Scientist: The target is an HK97 gp10 family phage protein from Pseudomonadota: MTNAIEQAVEAKRAFGKTVCQRISENIAKLGFSVQTGITLPDFEAAEFSLVTDPYSQSQDLVGYWYNTGKQRIGQIKFHGDGSFYAEYDVVQPHPSKKQFFVEAINAWGQQDNIKTEAKLLDIPQ

The starting design is a 74-residue minibinder: NHVEIDMRVVRAMNMAERSEFYMLVDKVERNRRIVREADEAGSPEGLRREFKFELRLANFLLRELMDRVARRMQ

Where do they meet?

Colleague: Binder helices 2 and 3 lie across the target's strands, where aromatic Y85 and W108 sit among charged residues such as K77, E103 and E117. All structures and outcomes here are computed predictions, not measurements. Each round edits the best design so far, and only improvements carry forward.

Scientist: Would Y22L make a stronger or a weaker candidate?

Colleague: Weaker, the prediction says. In helix 2, tyrosine rests against target I123 and P124, while leucine reaches only I123. Binder E54 also loses its hydrogen bond to target Q75. The ring probably covers the proline better.

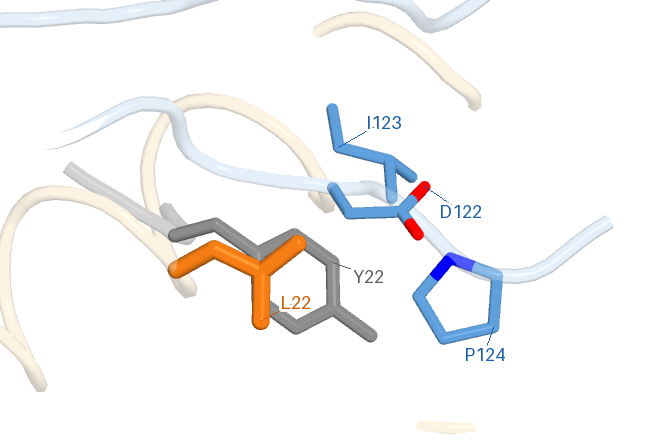
Y22L near target D122, I123 and P124, with the old side chain gray, the new one orange and target residues blue. In every panel, a dashed line is a polar contact in that particular model; the text goes by what most predictions agree on, which may be fewer bonds.

Scientist: Does S19I improve binding, or is it a liability?

Colleague: It improves predicted binding and is kept. Both side chains touch target F101 from helix 2, but isoleucine plausibly suits that nonpolar surface better. Binder M23 also gains contact with target V91.

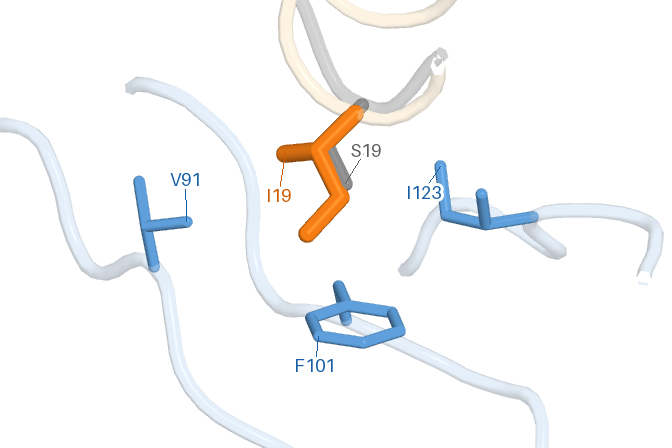
S19I near target V91, F101 and I123.

Scientist: Characterise the outcome of I19V.

Colleague: Essentially unchanged predicted binding, so I19 stays. Valine trades target F101 for V91, F100 and I123, suggesting that either branched hydrophobic residue suits this patch.

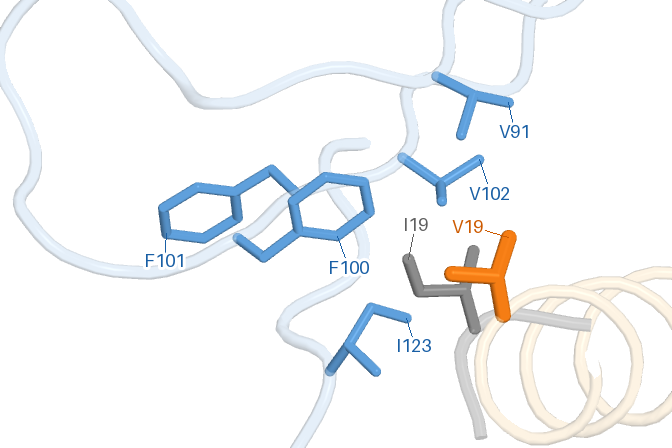
I19V beside target V91, F100, F101 and I123.

Scientist: True or false: L47S would cost some binding.

Colleague: True, and the predicted loss is large. In helix 3, leucine lies against target W108 while its backbone hydrogen-bonds to target S83. Serine keeps neither interaction and only grazes S83, probably being too short to seat the helix against the tryptophan.

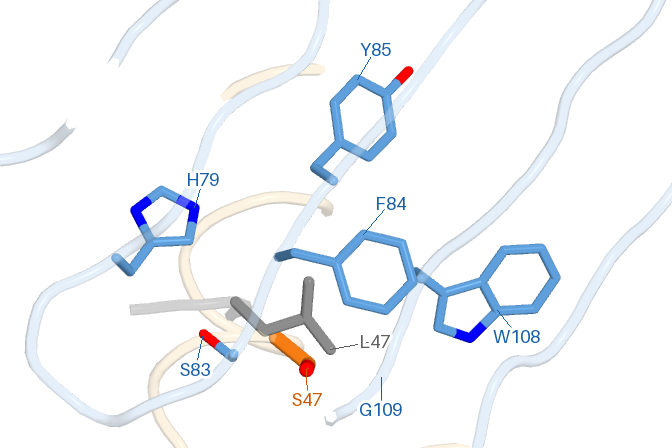
L47S beside target S83, Y85 and W108.

Scientist: Quick question: does M23F+E50T make it bind better?

Colleague: Yes, predicted binding goes up, and both edits carry forward. In helix 2, phenylalanine keeps target D89, V91 and E103 and exchanges L121 for A104. In helix 3, threonine gives up a salt bridge to target K77 but still hydrogen-bonds to H79 and touches Y85. New hydrogen bonds join binder R30 to target A104 and binder G46 to target H79. Neither edit can take the credit from this round alone.

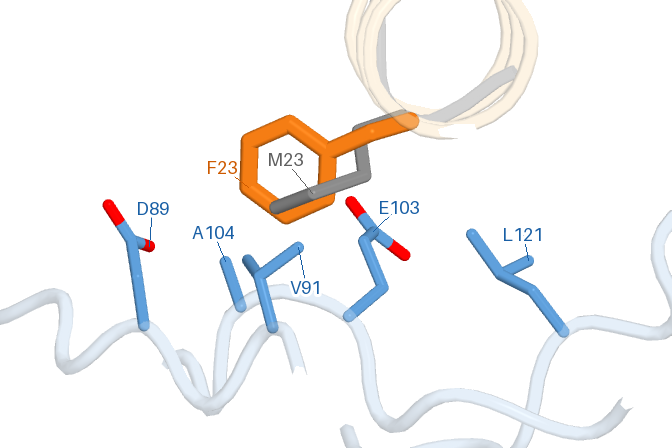
M23F among target D89, V91, E103, A104 and L121.

Scientist: Would Y22F be a stronger or a weaker candidate?

Colleague: Neither; it is predicted to be equivalent. Phenylalanine still covers target I123 and P124, so the ring appears to matter more than the hydroxyl.

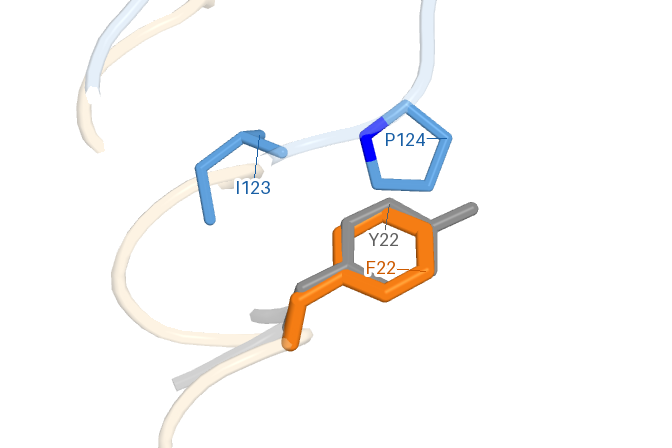
Y22F beside target I123 and P124.

Scientist: Does G46Y+L47I help, or is it a liability?

Colleague: It's a large predicted liability. Early in helix 3, glycine's backbone hydrogen-bonds to target H79 and D81, whereas tyrosine merely leans on D81. Isoleucine loses leucine's contacts with target S83, W108 and G109. Added bulk at 46, branching near the backbone at 47, or both may unseat the helix.

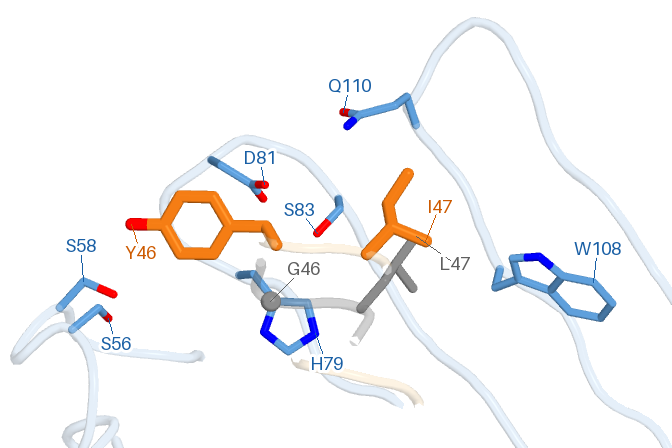
G46Y+L47I near target H79, D81, S83 and W108.

Scientist: Characterise the outcome of Y22A+G46H.

Colleague: Impaired binding, as modelled. Alanine only brushes target I123 and P124, which the ring covers. Histidine adds contacts with target D53 and S56 but loses the backbone bond to H79. The missing ring fits the Y22L result, though either edit could contribute.

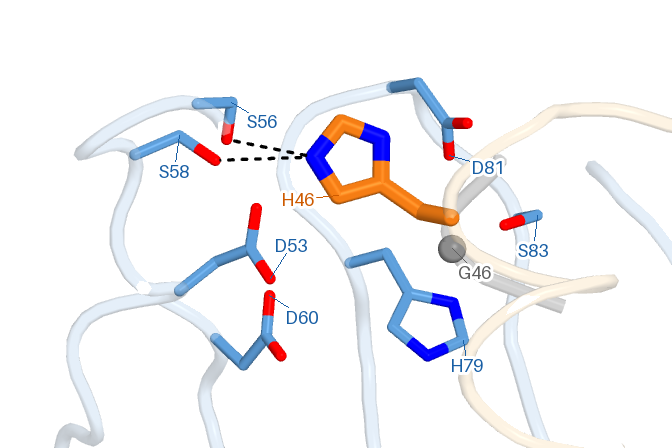
G46H near target D53, S56, H79 and D81.

Scientist: True or false: G46A+E54Q would cost some binding.

Colleague: False; predicted binding is retained. Alanine keeps the backbone bond to target D81 and touches H79 without bonding to it. Further along helix 3, glutamine stays against target Y85, removing a like charge near E87 but losing the hydrogen bond to Q75. Those effects may offset each other.

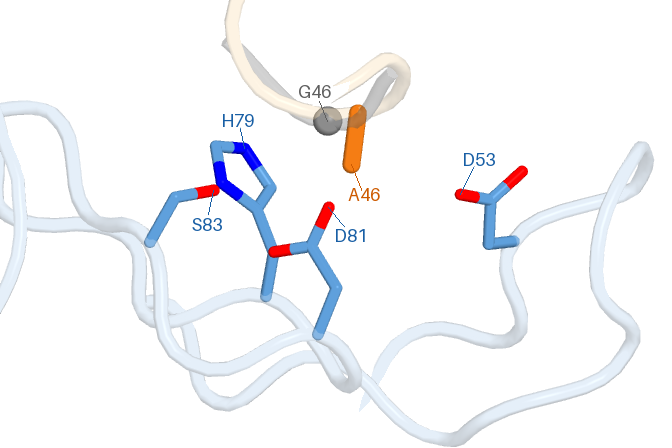
G46A beside target H79 and D81.

Scientist: Does E45Y make it bind better?

Colleague: No, expected binding stays about the same. This helix 3 position bonds to target D81 through its backbone, which tyrosine also does. An added contact with target S56 brings no evident benefit.

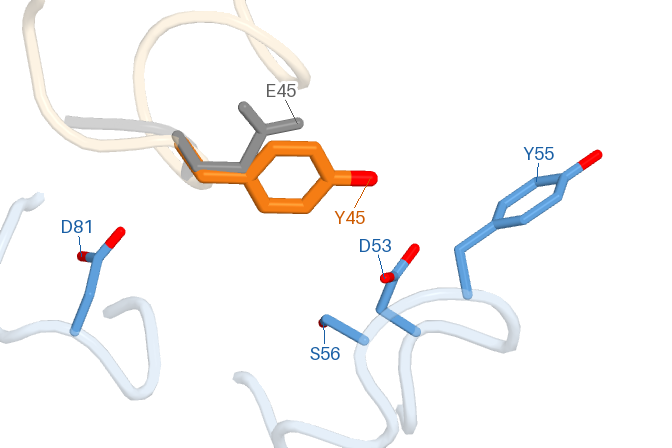
E45Y near target S56 and D81.

Scientist: Would F23M+G46S be stronger or weaker?

Colleague: Neither; it is modelled as equivalent. Methionine keeps target D89 and swaps E103 and A104 for V102. Serine loses the backbone bond to target H79 but bonds to D81 through both backbone and side chain. Position 23 apparently needs no ring, at least alongside this serine.

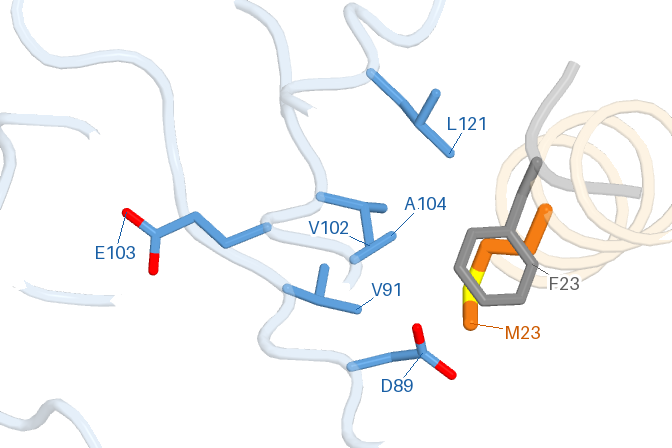
F23M among target D89, V102, E103 and A104.

Scientist: Does R18L+I34Y improve binding, or is it a liability?

Colleague: It improves computed binding, and both helix 2 edits are kept. Isoleucine at 34 touches only target W108. Tyrosine retains that and reaches target N106 and E117, hydrogen-bonding to both. Position 18 goes from grazing target I123 and P124 to no lasting contact. A ring with a polar tip plausibly suits the mixed surface facing 34, but no round separates the two edits.

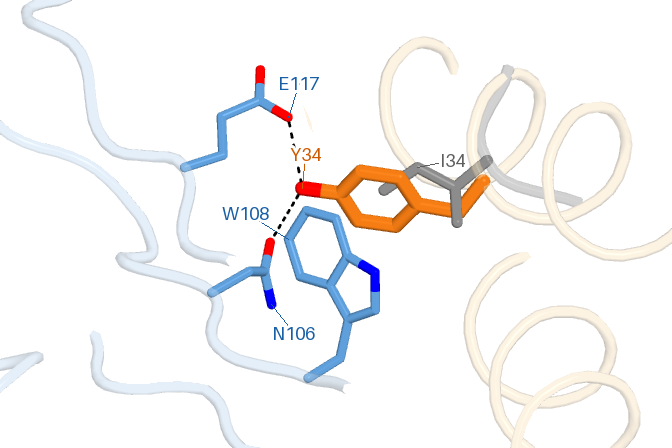
I34Y beside target N106, W108 and E117.

Scientist: Characterise the outcome of F23Y.

Colleague: Little change in predicted binding. Tyrosine gains hydrogen bonds to target E87 and D89 but loses contact with E103 and A104. The new bonds may only repay the lost packing and the cost of shedding water.

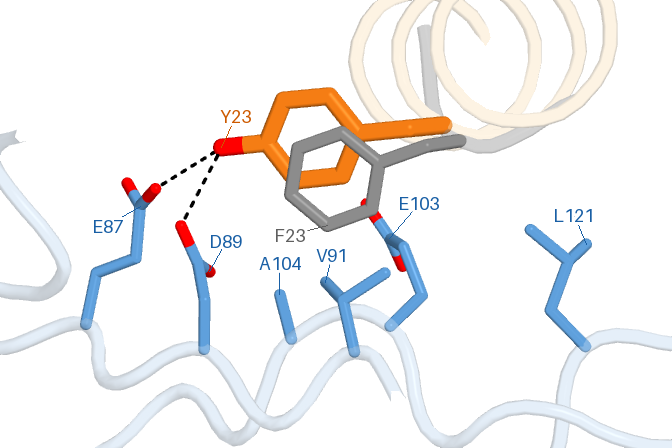
F23Y among target E87, D89, E103 and A104.

Scientist: True or false: M15I+L47E would cost some binding.

Colleague: False; binding is predicted to hold. Position 15, in helix 2, loses only a faint touch on target Q125. Glutamate drops leucine's contact with target H79 but preserves the W108 contact and the backbone bond to S83. Its methylene groups may stand in for leucine in a way that serine and isoleucine do not.

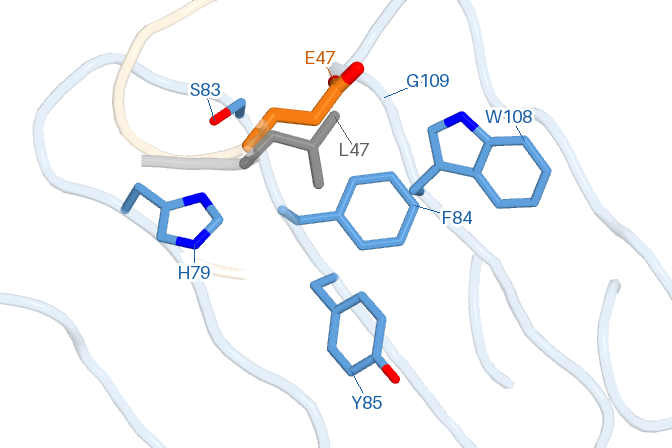
L47E beside target H79, S83 and W108.

Scientist: Quick question: does M15S+R30K make it bind better?

Colleague: No, modelled binding stays about level. Serine at 15 has no stable target contact. In helix 2, lysine keeps arginine's salt bridge to target E103 and its bond to the A104 backbone, but loses E117 and N106. The full arginine network seems dispensable.

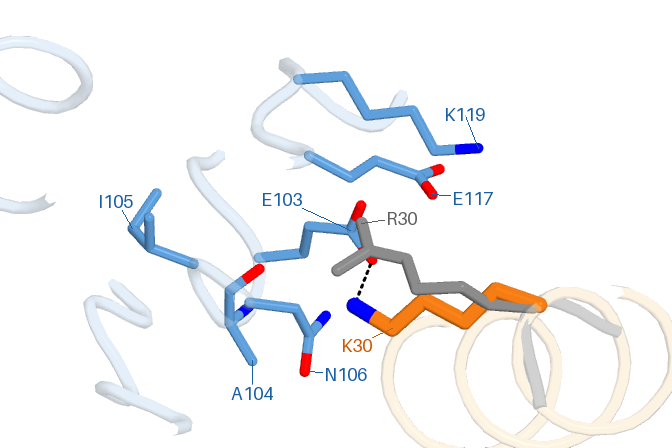
R30K near target E103, A104, N106 and E117.

Scientist: Would D26Y+R30L be a stronger or a weaker candidate?

Colleague: Neither, by the prediction. At 26 in helix 2, tyrosine lies against target K119 and L121, giving up the K119 salt bridge but removing a like charge near E103. Leucine loses arginine's salt bridges and hydrogen bonds, only skimming target N106 and E117. Reduced repulsion may compensate, but the contacts don't fully explain this tolerance.

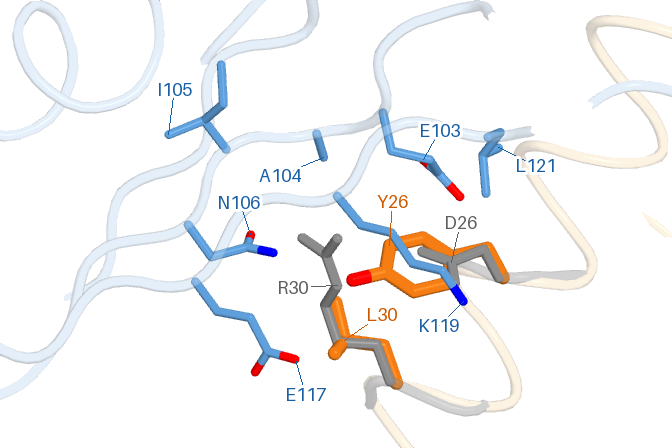
D26Y+R30L near target E103, N106, E117, K119 and L121.

Scientist: Does G46Y+E54T help, or is it a liability?

Colleague: It's a predicted liability. Tyrosine adds hydrogen bonds to target S56 and S58 but loses the backbone bond to H79. Threonine loses the bond to target Q75 and scarcely reaches Y85. Binder E45 also lets go of target D81, and binder R30 loses its salt bridge to target E117. Either edit could be responsible.

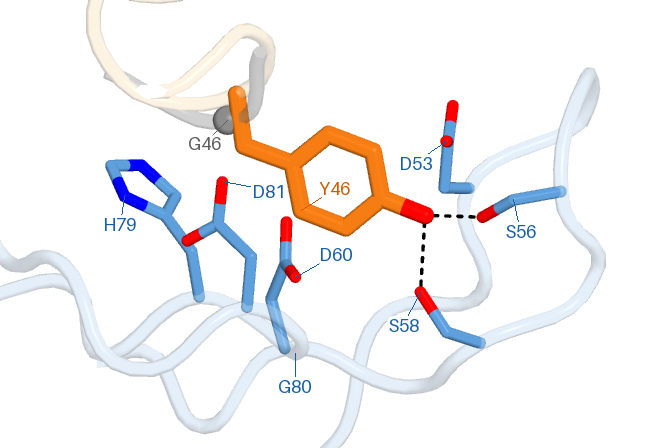
G46Y near target S56, S58, H79 and D81.

Scientist: Characterise the outcome of M15H+T50L.

Colleague: Impaired binding is predicted. Position 15 stays peripheral, brushing target F101 instead of Q125. Leucine touches target H79 and Y85 but cannot make threonine's hydrogen bond to H79, and binder G46 loses its own bond there. Glutamate and threonine at 50 both bond to that histidine, so the loss is a plausible cause, though not an isolated one.

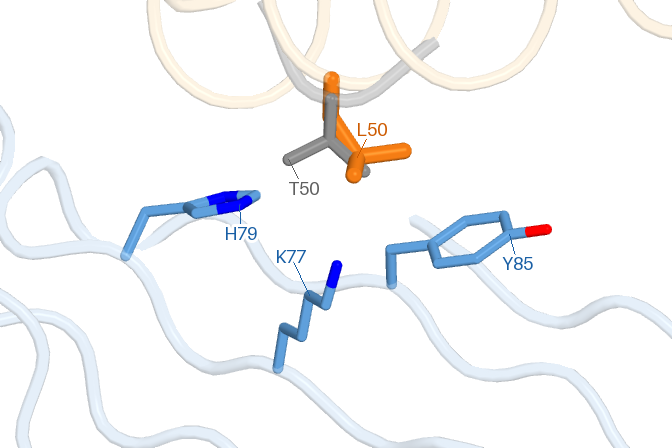
T50L beside target K77, H79 and Y85.

Scientist: Does E45D make it bind better?

Colleague: No, predicted binding stays about the same. The backbone bond to target D81 persists, again suggesting that this side chain matters little.

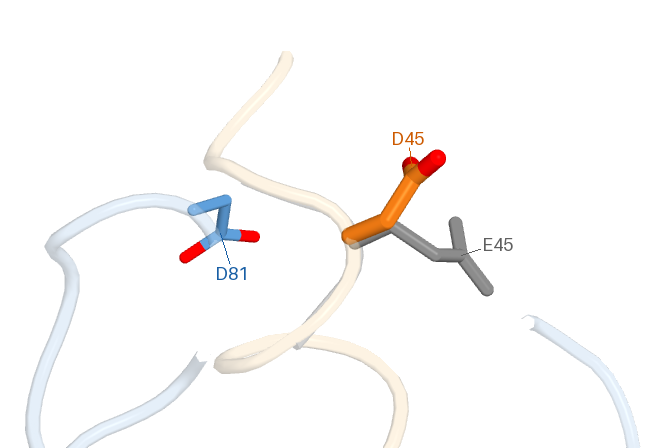
E45D beside target D81.

Scientist: Which design is best overall?

Colleague: The one carrying R18L+S19I+M23F+I34Y+E50T, predicted to bind far better than the start, with a confidently modelled interface: NHVEIDMRVVRAMNMAELIEFYFLVDKVERNRRYVREADEAGSPEGLRRTFKFELRLANFLLRELMDRVARRMQ

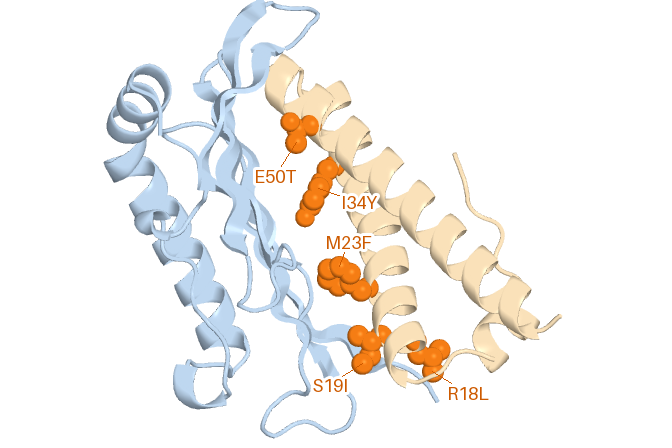
The final complex, with the target pale blue, the binder pale orange and side chains that differ from the start as orange spheres.

Scientist: What does this target want from a binder?

Colleague: On helix 2, the predictions favor isoleucine or valine at 19, an aromatic ring at 22 over target I123 and P124, and a sizeable side chain at 23 against target D89. Tyrosine at 34 spans target N106, W108 and E117, though its support comes from paired edits. Binder K27, R30 and R33 meet target glutamates, but the charge at 30 can go when D26Y accompanies the change.

On helix 3, they favor a small residue at 46 with its backbone bonded to target D81, and leucine or glutamate at 47 to reach target W108. Position 50 appears to prefer a hydrogen-bond partner for target H79, such as threonine. Binder F51 covers target Y85 and W108, and binder R49 pairs with target D53 and D60, though neither is varied. Binder positions 15 and 45 look permissive.

The predictions argue against removing the ring at 22 or losing the tryptophan contact at 47. Less certainly, since the evidence comes from paired edits, they also disfavor bulky rings at 46, leucine at 50 and threonine at 54.